# Tuning a nanobody against a DUF5615 family PIN-like protein

The target, a DUF5615 family PIN-like protein from Actinomycetota: MRLLLDANLSPRVAESLRDAGFDAVHVSDLDLLTASDDEIFDRAAEDGLVVVTADSDFGALLTMRRTKSPSVVHLRHVAELVAEVHTDLLVANLPQIAENLNRGAIVSLSPTRLAIRDLPIG

The starting nanobody, 125 residues long: QVQLVESGGGVVQPGRSLRLSCAASGSTSGTYPMGWYRQAPGKQRELVASIRSSDGTTNYADSVKGRFTISRDNSKNTMYLQMNSLKPEDTAVYYCYAQILIGKIGNERIFRNYWGQGTQVTVSS

Backbone model:
Amino acid sequence: MRLLLDANLSPRVAESLRDAGFDAVHVSDLDLLTASDDEIFDRAAEDGLVVVTADSDFGALLTMRRTKSPSVVHLRHVAELVAEVHTDLLVANLPQIAENLNRGAIVSLSPTRLAIRDLPIG
Amino acid sequence: QVQLVESGGGVVQPGRSLRLSCAASGSTSGTYPMGWYRQAPGKQRELVASIRSSDGTTNYADSVKGRFTISRDNSKNTMYLQMNSLKPEDTAVYYCYAQILIGKIGNERIFRNYWGQGTQVTVSS
């Protein structure tokens, strides 16, 4: 499972995830900082990446596309929290949902709750 | 609703053993993922060990492999961490974690994340 962190998350989160043993890159590592959501989705689907984002628009894209990929981890209620909190949330939850993400899922993740929907949606 | 209560922490000399327990009170039926995390002062919280709900697969941080063993007694809703050959580097607050299914809405499954209050483990001579 390889993670692609969207621009609304700090590159430091990707670094910390790598230090914790996860395979993670940030959109800045792939020259995707100014890419549209569609471009990020296309690259993630092509390369088998799981998109990690704090932006709600990816759910709408998955609904419109009706595809089984890419999987998405949507961090919710974290906008005012620091990169350490984002990392802690991901480290705590990714091991338990890895199989869902590998099969195709959208996961909504907050400090207290997690919701999983299998792809395709729509 | 669900509370996780850790016990078994303390102060020990290097090379000794401790056994941590995490009891889930007010718990629901079934199995769910659980794990142990730790945080030393000034450091980021890190995963120590986990048990997956689907098949009981265990995972360990590299720093504890061969020394620590996670286990679960589902009849008692209690998870354990056996910590052998303790080192000063193991000094931290240890937290129990559980992810429990609380509902389904259509094809969406909703889980609630629970953390214990933490138990201090100090390894010093």

Residues are numbered sequentially along each chain, without an antibody numbering scheme. All structures and binding effects here are computed, and none has been measured.

The site has two parts. Along the target's T112 to D118 stretch, the nanobody's CDR3 pairs backbone to backbone, as if extending a β-sheet. Nearby, framework residues and CDR2 meet a helical patch that includes the target's A92, P95 and E99. Each mutant is compared with the current lead, initially the starting design.

## 1. F111Q/R112A

In CDR3, F111 pairs with the backbone of target L114 and packs against target L114 and I116. Its neighbour R112 sits near a like charge, target R113.

In this variant, the predicted interaction is weakened, and no reliable pose emerges. Any relief from charge repulsion may be outweighed by losing a ring that covers hydrophobic side chains.

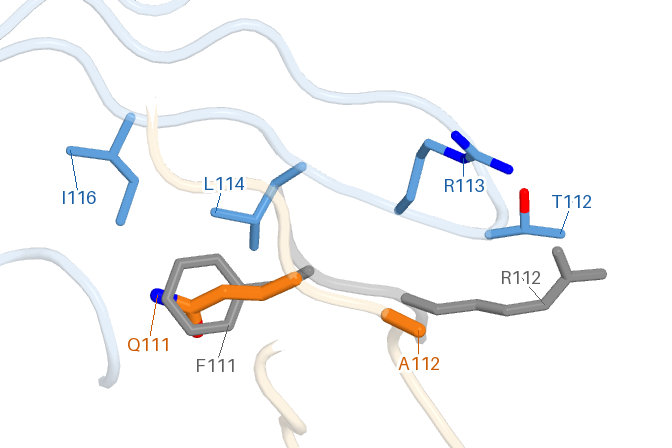
F111Q/R112A near target T112, R113, L114 and I116, with old side chains gray, new ones orange and target residues blue. Only one of the repeated predictions is pictured each time, with dashes for its possible hydrogen bonds; a bond that most other predictions lack is treated as absent in the text.

## 2. N107Q/R109G

CDR3's N107 only grazes the target around I116 to I121. The binder's R109 pairs with the backbone of target I116 and forms a salt bridge with target D118.

Against the current lead, this is predicted to be a far poorer binder, with no dependable pose. Glycine removes the charge and may loosen the strand, though N107Q could contribute too.

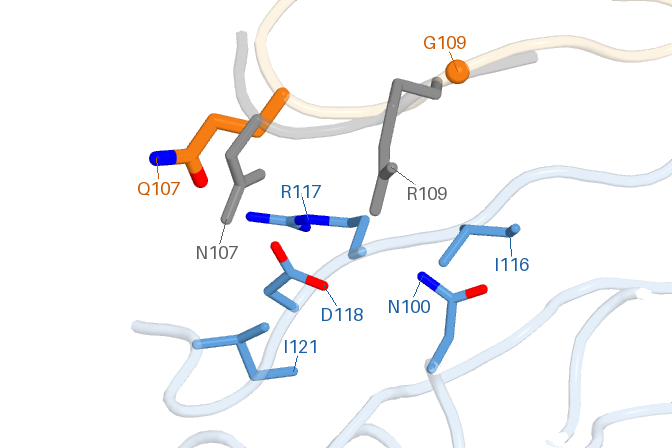
N107Q/R109G beside target N100, I116, R117, D118 and I121.

## 3. T57Y/Q99K

T57 in CDR2 has no steady contact, while Q99 in CDR3 brushes target N93, Q96, I97 and L114.

With this pair, the target is expected to be held more tightly, and the mutant becomes the current lead. K99 hydrogen-bonds to the backbone of target Q96 and packs on target L114, although binder Y97 loses its hydrogen bond to target N93. Lysine's long chain plausibly suits a spot between helix and strand. Y57 makes no steady contact, but its share cannot be separated.

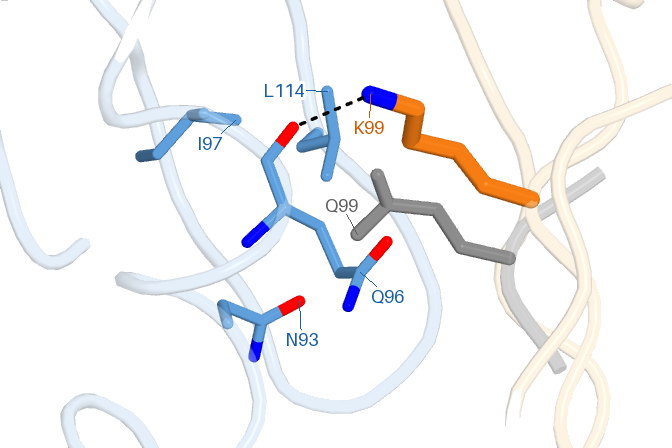
Q99K among target N93, Q96, I97 and L114.

## 4. Y97Q/N113W

CDR3's Y97 rests against target Q96. The binder's N113 hydrogen-bonds to target N93 and pairs with the backbone of target T112.

The modelled interaction is greatly weakened, and the placement becomes uncertain. Tryptophan may be too bulky for this polar spot, while glutamine gives up the tyrosine's packing surface.

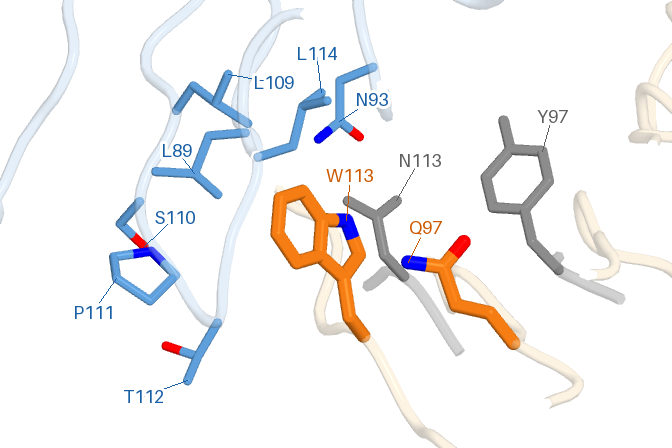
Y97Q/N113W with target residues including N93, P111, T112 and L114.

## 5. E108D/F111H

CDR3's E108 lies against target A115 and R117, and F111 covers target L114 and I116.

The prediction is a much poorer binder that finds no convincing pose. Aspartate keeps the charge but shortens the reach, and histidine is smaller and more polar than phenylalanine. Either could undermine packing along the strand.

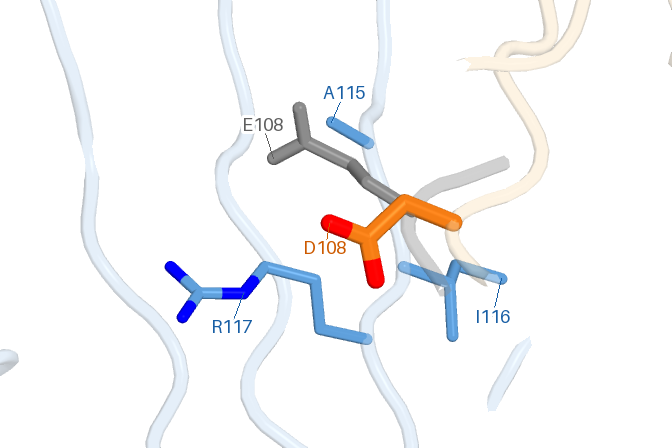
E108D, overlaid on the lead's pose, beside target A115, I116 and R117.

## 6. Y32F/I100V

Neither Y32 in CDR1 nor I100 in CDR3 touches the target steadily.

The target is predicted to be held about equally tightly, so the lead stays. The new residues make no steady contact either, as might be expected of conservative changes away from the interface.

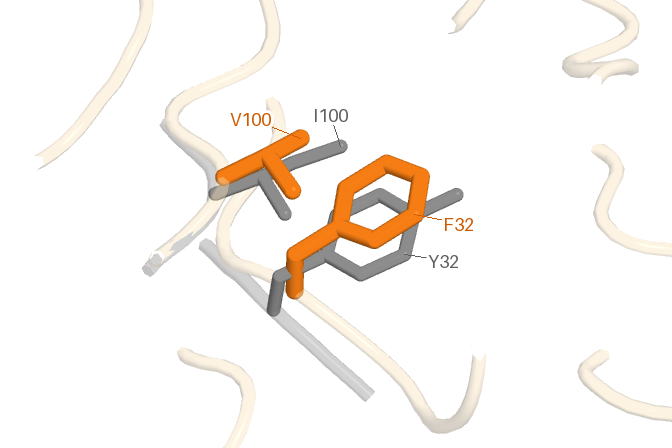
Y32F/I100V, with no target residue near enough to draw.

## 7. N107W/E108Q

The binder's N107 skims the target near D118, and E108 packs on target A115 and R117.

The computed interaction is sharply weakened, without a trustworthy pose. Glutamine removes a negative charge beside the target's arginine, and tryptophan may crowd the strand's end.

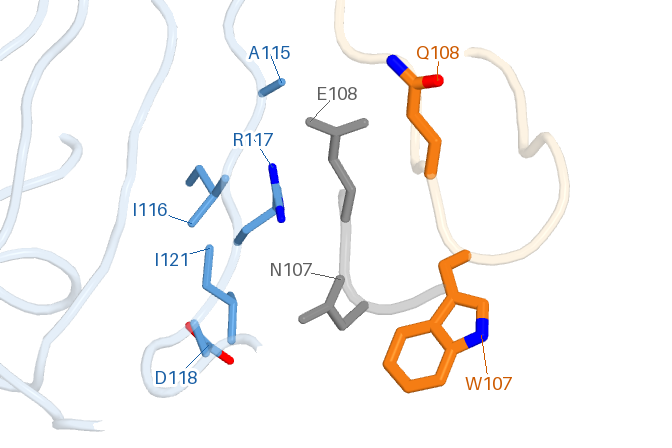
N107W/E108Q, overlaid on the lead's pose, near target A115 to D118 and I121.

## 8. S50N/F111N

S50 in CDR2 lightly touches target Q96, while binder F111 sits on target L114 and I116.

This pair is predicted to leave a far poorer binder with no settled pose. Like glutamine and histidine, asparagine probably covers that hydrophobic pair badly, though each of these replacements comes with a second mutation.

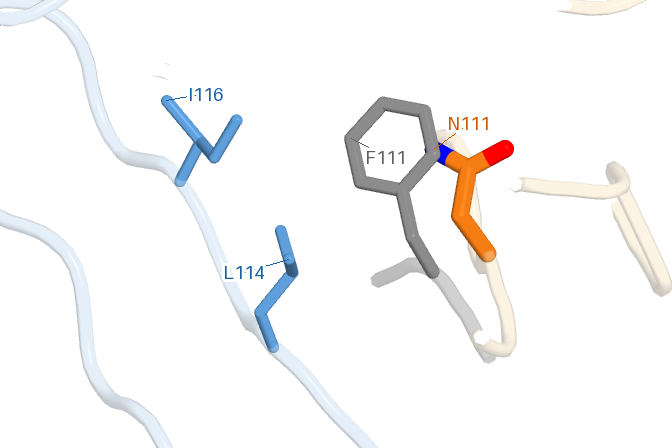
F111N, overlaid on the lead's pose, next to target L114 and I116.

## 9. Y97W/R109S

The binder's Y97 packs on target Q96, and R109 engages target I116 and D118.

The expected hold on the target is much weaker, and the model cannot place the binder reliably. Serine cannot replace arginine's salt bridge, and the larger ring at 97 may fit poorly.

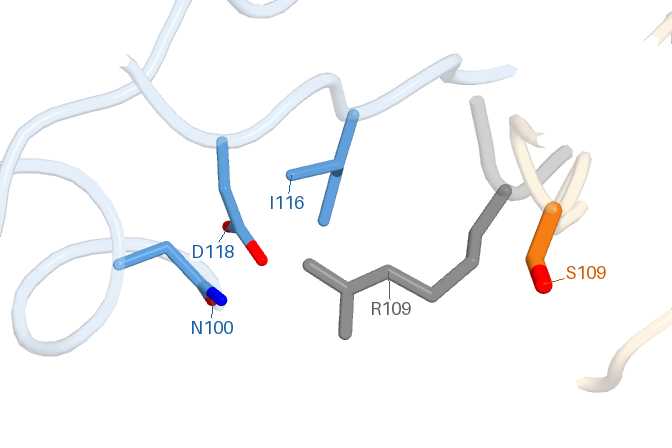
R109S, overlaid on the lead's pose, near target N100, I116 and D118.

## 10. T28I/F111Y

T28 in CDR1 has no steady contact. The binder's F111 lies over target L114 and I116.

In this variant, the predicted interaction is weakened, and the lead is unchanged. Y111 keeps both the backbone pairing and the packing, and I28 stays clear of the target. The contacts do not explain the drop.

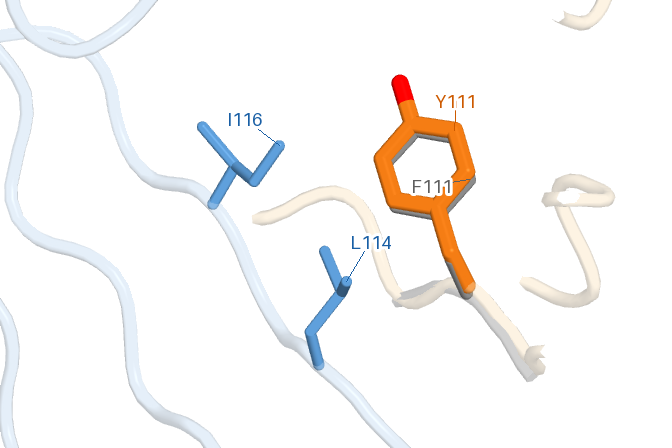
F111Y against target L114 and I116.

## 11. P33N/F111Y

P33 in CDR1 makes no steady contact, and binder F111 again starts on target L114 and I116.

Against the current lead, this is predicted to be a far better binder, and both mutations carry forward. The pose shifts. N33 packs on and hydrogen-bonds to target Q96, while binder Y32 now packs on target I97 and hydrogen-bonds to target N100 and the Q96 backbone. Y111 keeps its pairing and packing with target L114 only. Framework Y37 leaves target A92, and framework L47 leaves target P95.

Since F111Y also appears in mutant 10, P33N is the likelier driver. Replacing proline may let CDR1 settle against the helix, with an amide to meet the target's glutamine.

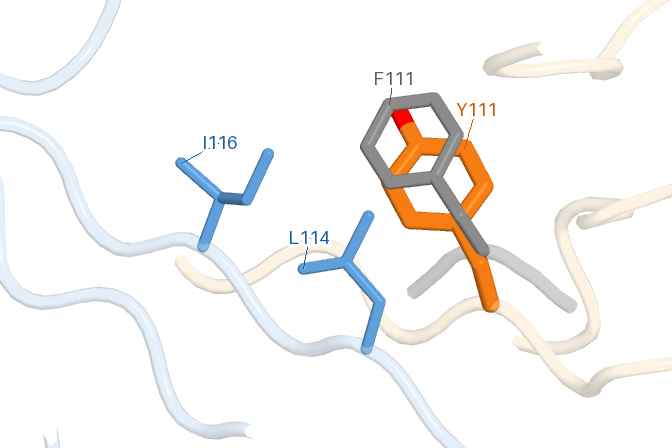
F111Y shown with target L114 and I116.

## 12. Y57H/I102L

In the current pose, CDR2's Y57 packs on target P95, and its backbone hydrogen-bonds to target Q96. CDR3's I102 just grazes target R113.

The modelled hold becomes far weaker. H57 has no steady contact, while L102 grazes as before. The pose shifts, binder Y32 loses its helix contacts, and framework Y37 returns to target A92. The larger tyrosine ring against proline may help hold CDR1 on the helix.

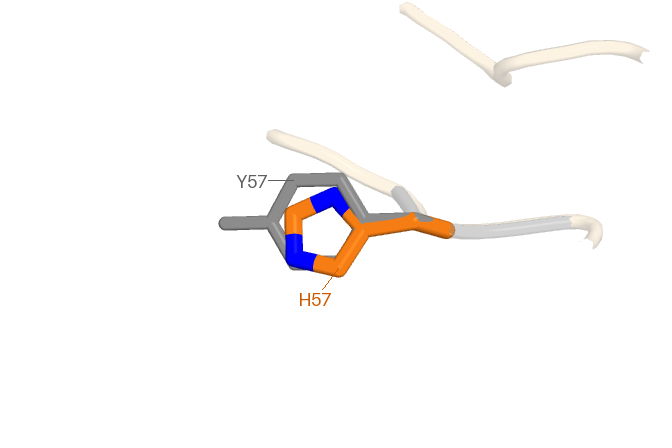
Y57H, with the old binder laid onto the new pose and no target residue near enough to draw.

## 13. Y32F/G103D

The binder's Y32 now packs on target I97, L114 and I116 and hydrogen-bonds to target Q96 and N100. G103 in CDR3 has no steady contact.

The predicted interaction is strengthened, making this the current lead. F32 gives up the hydrogen bonds but packs on target Q96, I97, L114 and I116. This largely hydrophobic patch may prefer a ring without a hydroxyl, which would not have mattered in mutant 6, where the ring was off the target. D103 makes no steady contact, though it could act indirectly.

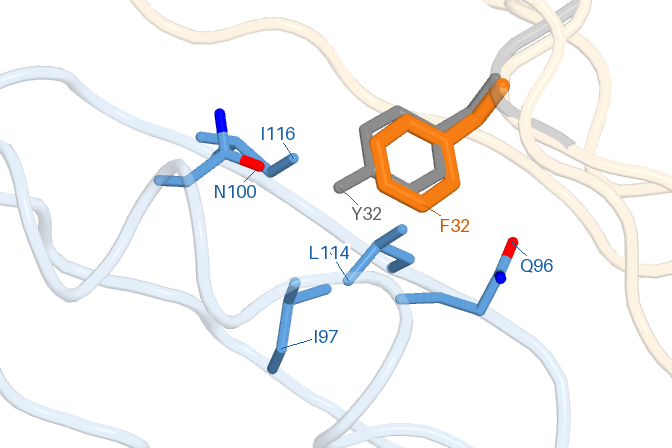
Y32F among target Q96, I97, N100, L114 and I116.

## 14. I102Q/Y111D

The binder's I102 brushes target R113, while Y111 pairs with and packs on target L114.

The result is predicted to be a much poorer binder, lacking a credible pose. A short, charged side chain against leucine is the likelier culprit, in line with the other small polar replacements at 111.

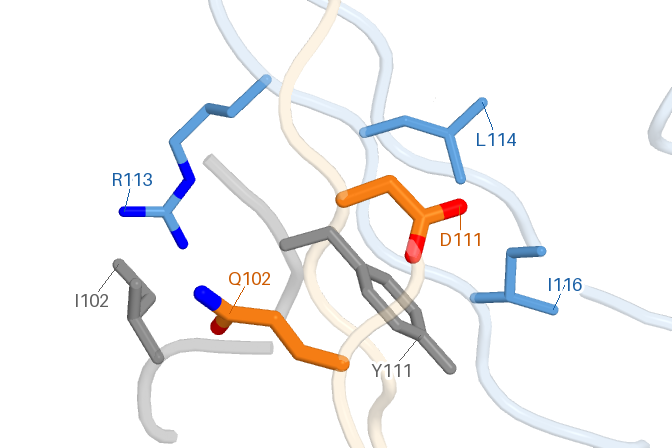
I102Q/Y111D near target R113, L114 and I116.

## 15. F32Y/R109T

The binder's F32 packs on target Q96, I97, L114 and I116. In this lead, R109 pairs with the backbone of target I116 but has no salt bridge.

The target is expected to be held far more weakly, so the lead stands. T109 keeps the backbone pairing, but the pose shifts and Y32 loses steady contact. Binder N33 and S50 stop packing on target Q96, and framework Y37 returns to target A92. Tyrosine occupied this patch in mutant 11, so R109T probably shares responsibility, for reasons the contacts leave unclear.

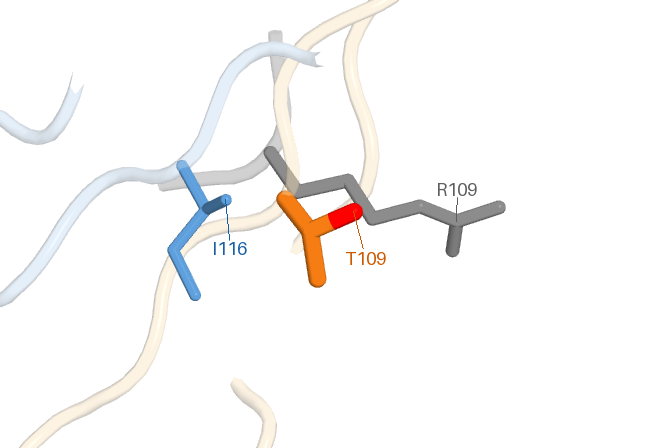
R109T beside target I116.

## What this target wants

The best design is mutant 13, carrying Y32F/P33N/T57Y/Q99K/G103D/F111Y. It is predicted to bind far better than the start, with a confidently modelled interface.

Its sequence: QVQLVESGGGVVQPGRSLRLSCAASGSTSGTFNMGWYRQAPGKQRELVASIRSSDGYTNYADSVKGRFTISRDNSKNTMYLQMNSLKPEDTAVYYCYAKILIDKIGNERIYRNYWGQGTQVTVSS

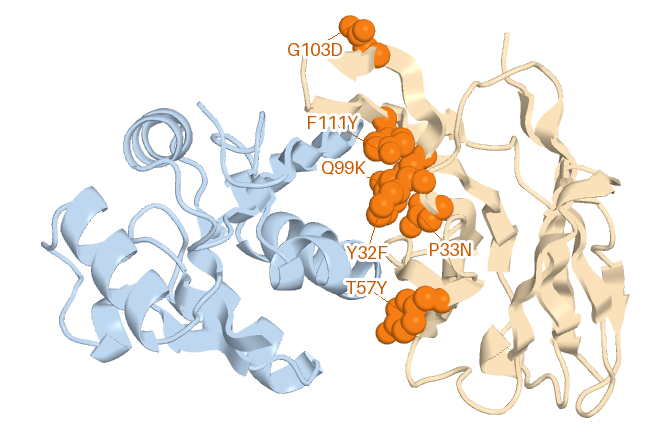
The final complex, with the target pale blue, the binder pale orange and side chains that differ from the start as orange spheres.

The predictions favor a CDR3 that pairs with the backbone of target T112, L114 and I116 through binder positions 113, 111 and 109. Along that strand they favor asparagine at 113, phenylalanine or tyrosine at 111, arginine at 109, and glutamate at 108 to pair with target R117.

At the helix, target Q96 is the hub, met by binder N33, S50, R52, Y57 and N59. The models favor tyrosine at 57 against target P95, lysine at 99 reaching target N93 and L114, and phenylalanine at 32 on the hydrophobic patch of target I97, L114 and I116.

They disfavor smaller polar residues at 111, shortening 109, altering 108, replacing the tyrosine at 57 or 97, and tryptophan at 107 or 113. Every mutation came paired with another, so each of these preferences remains an inference.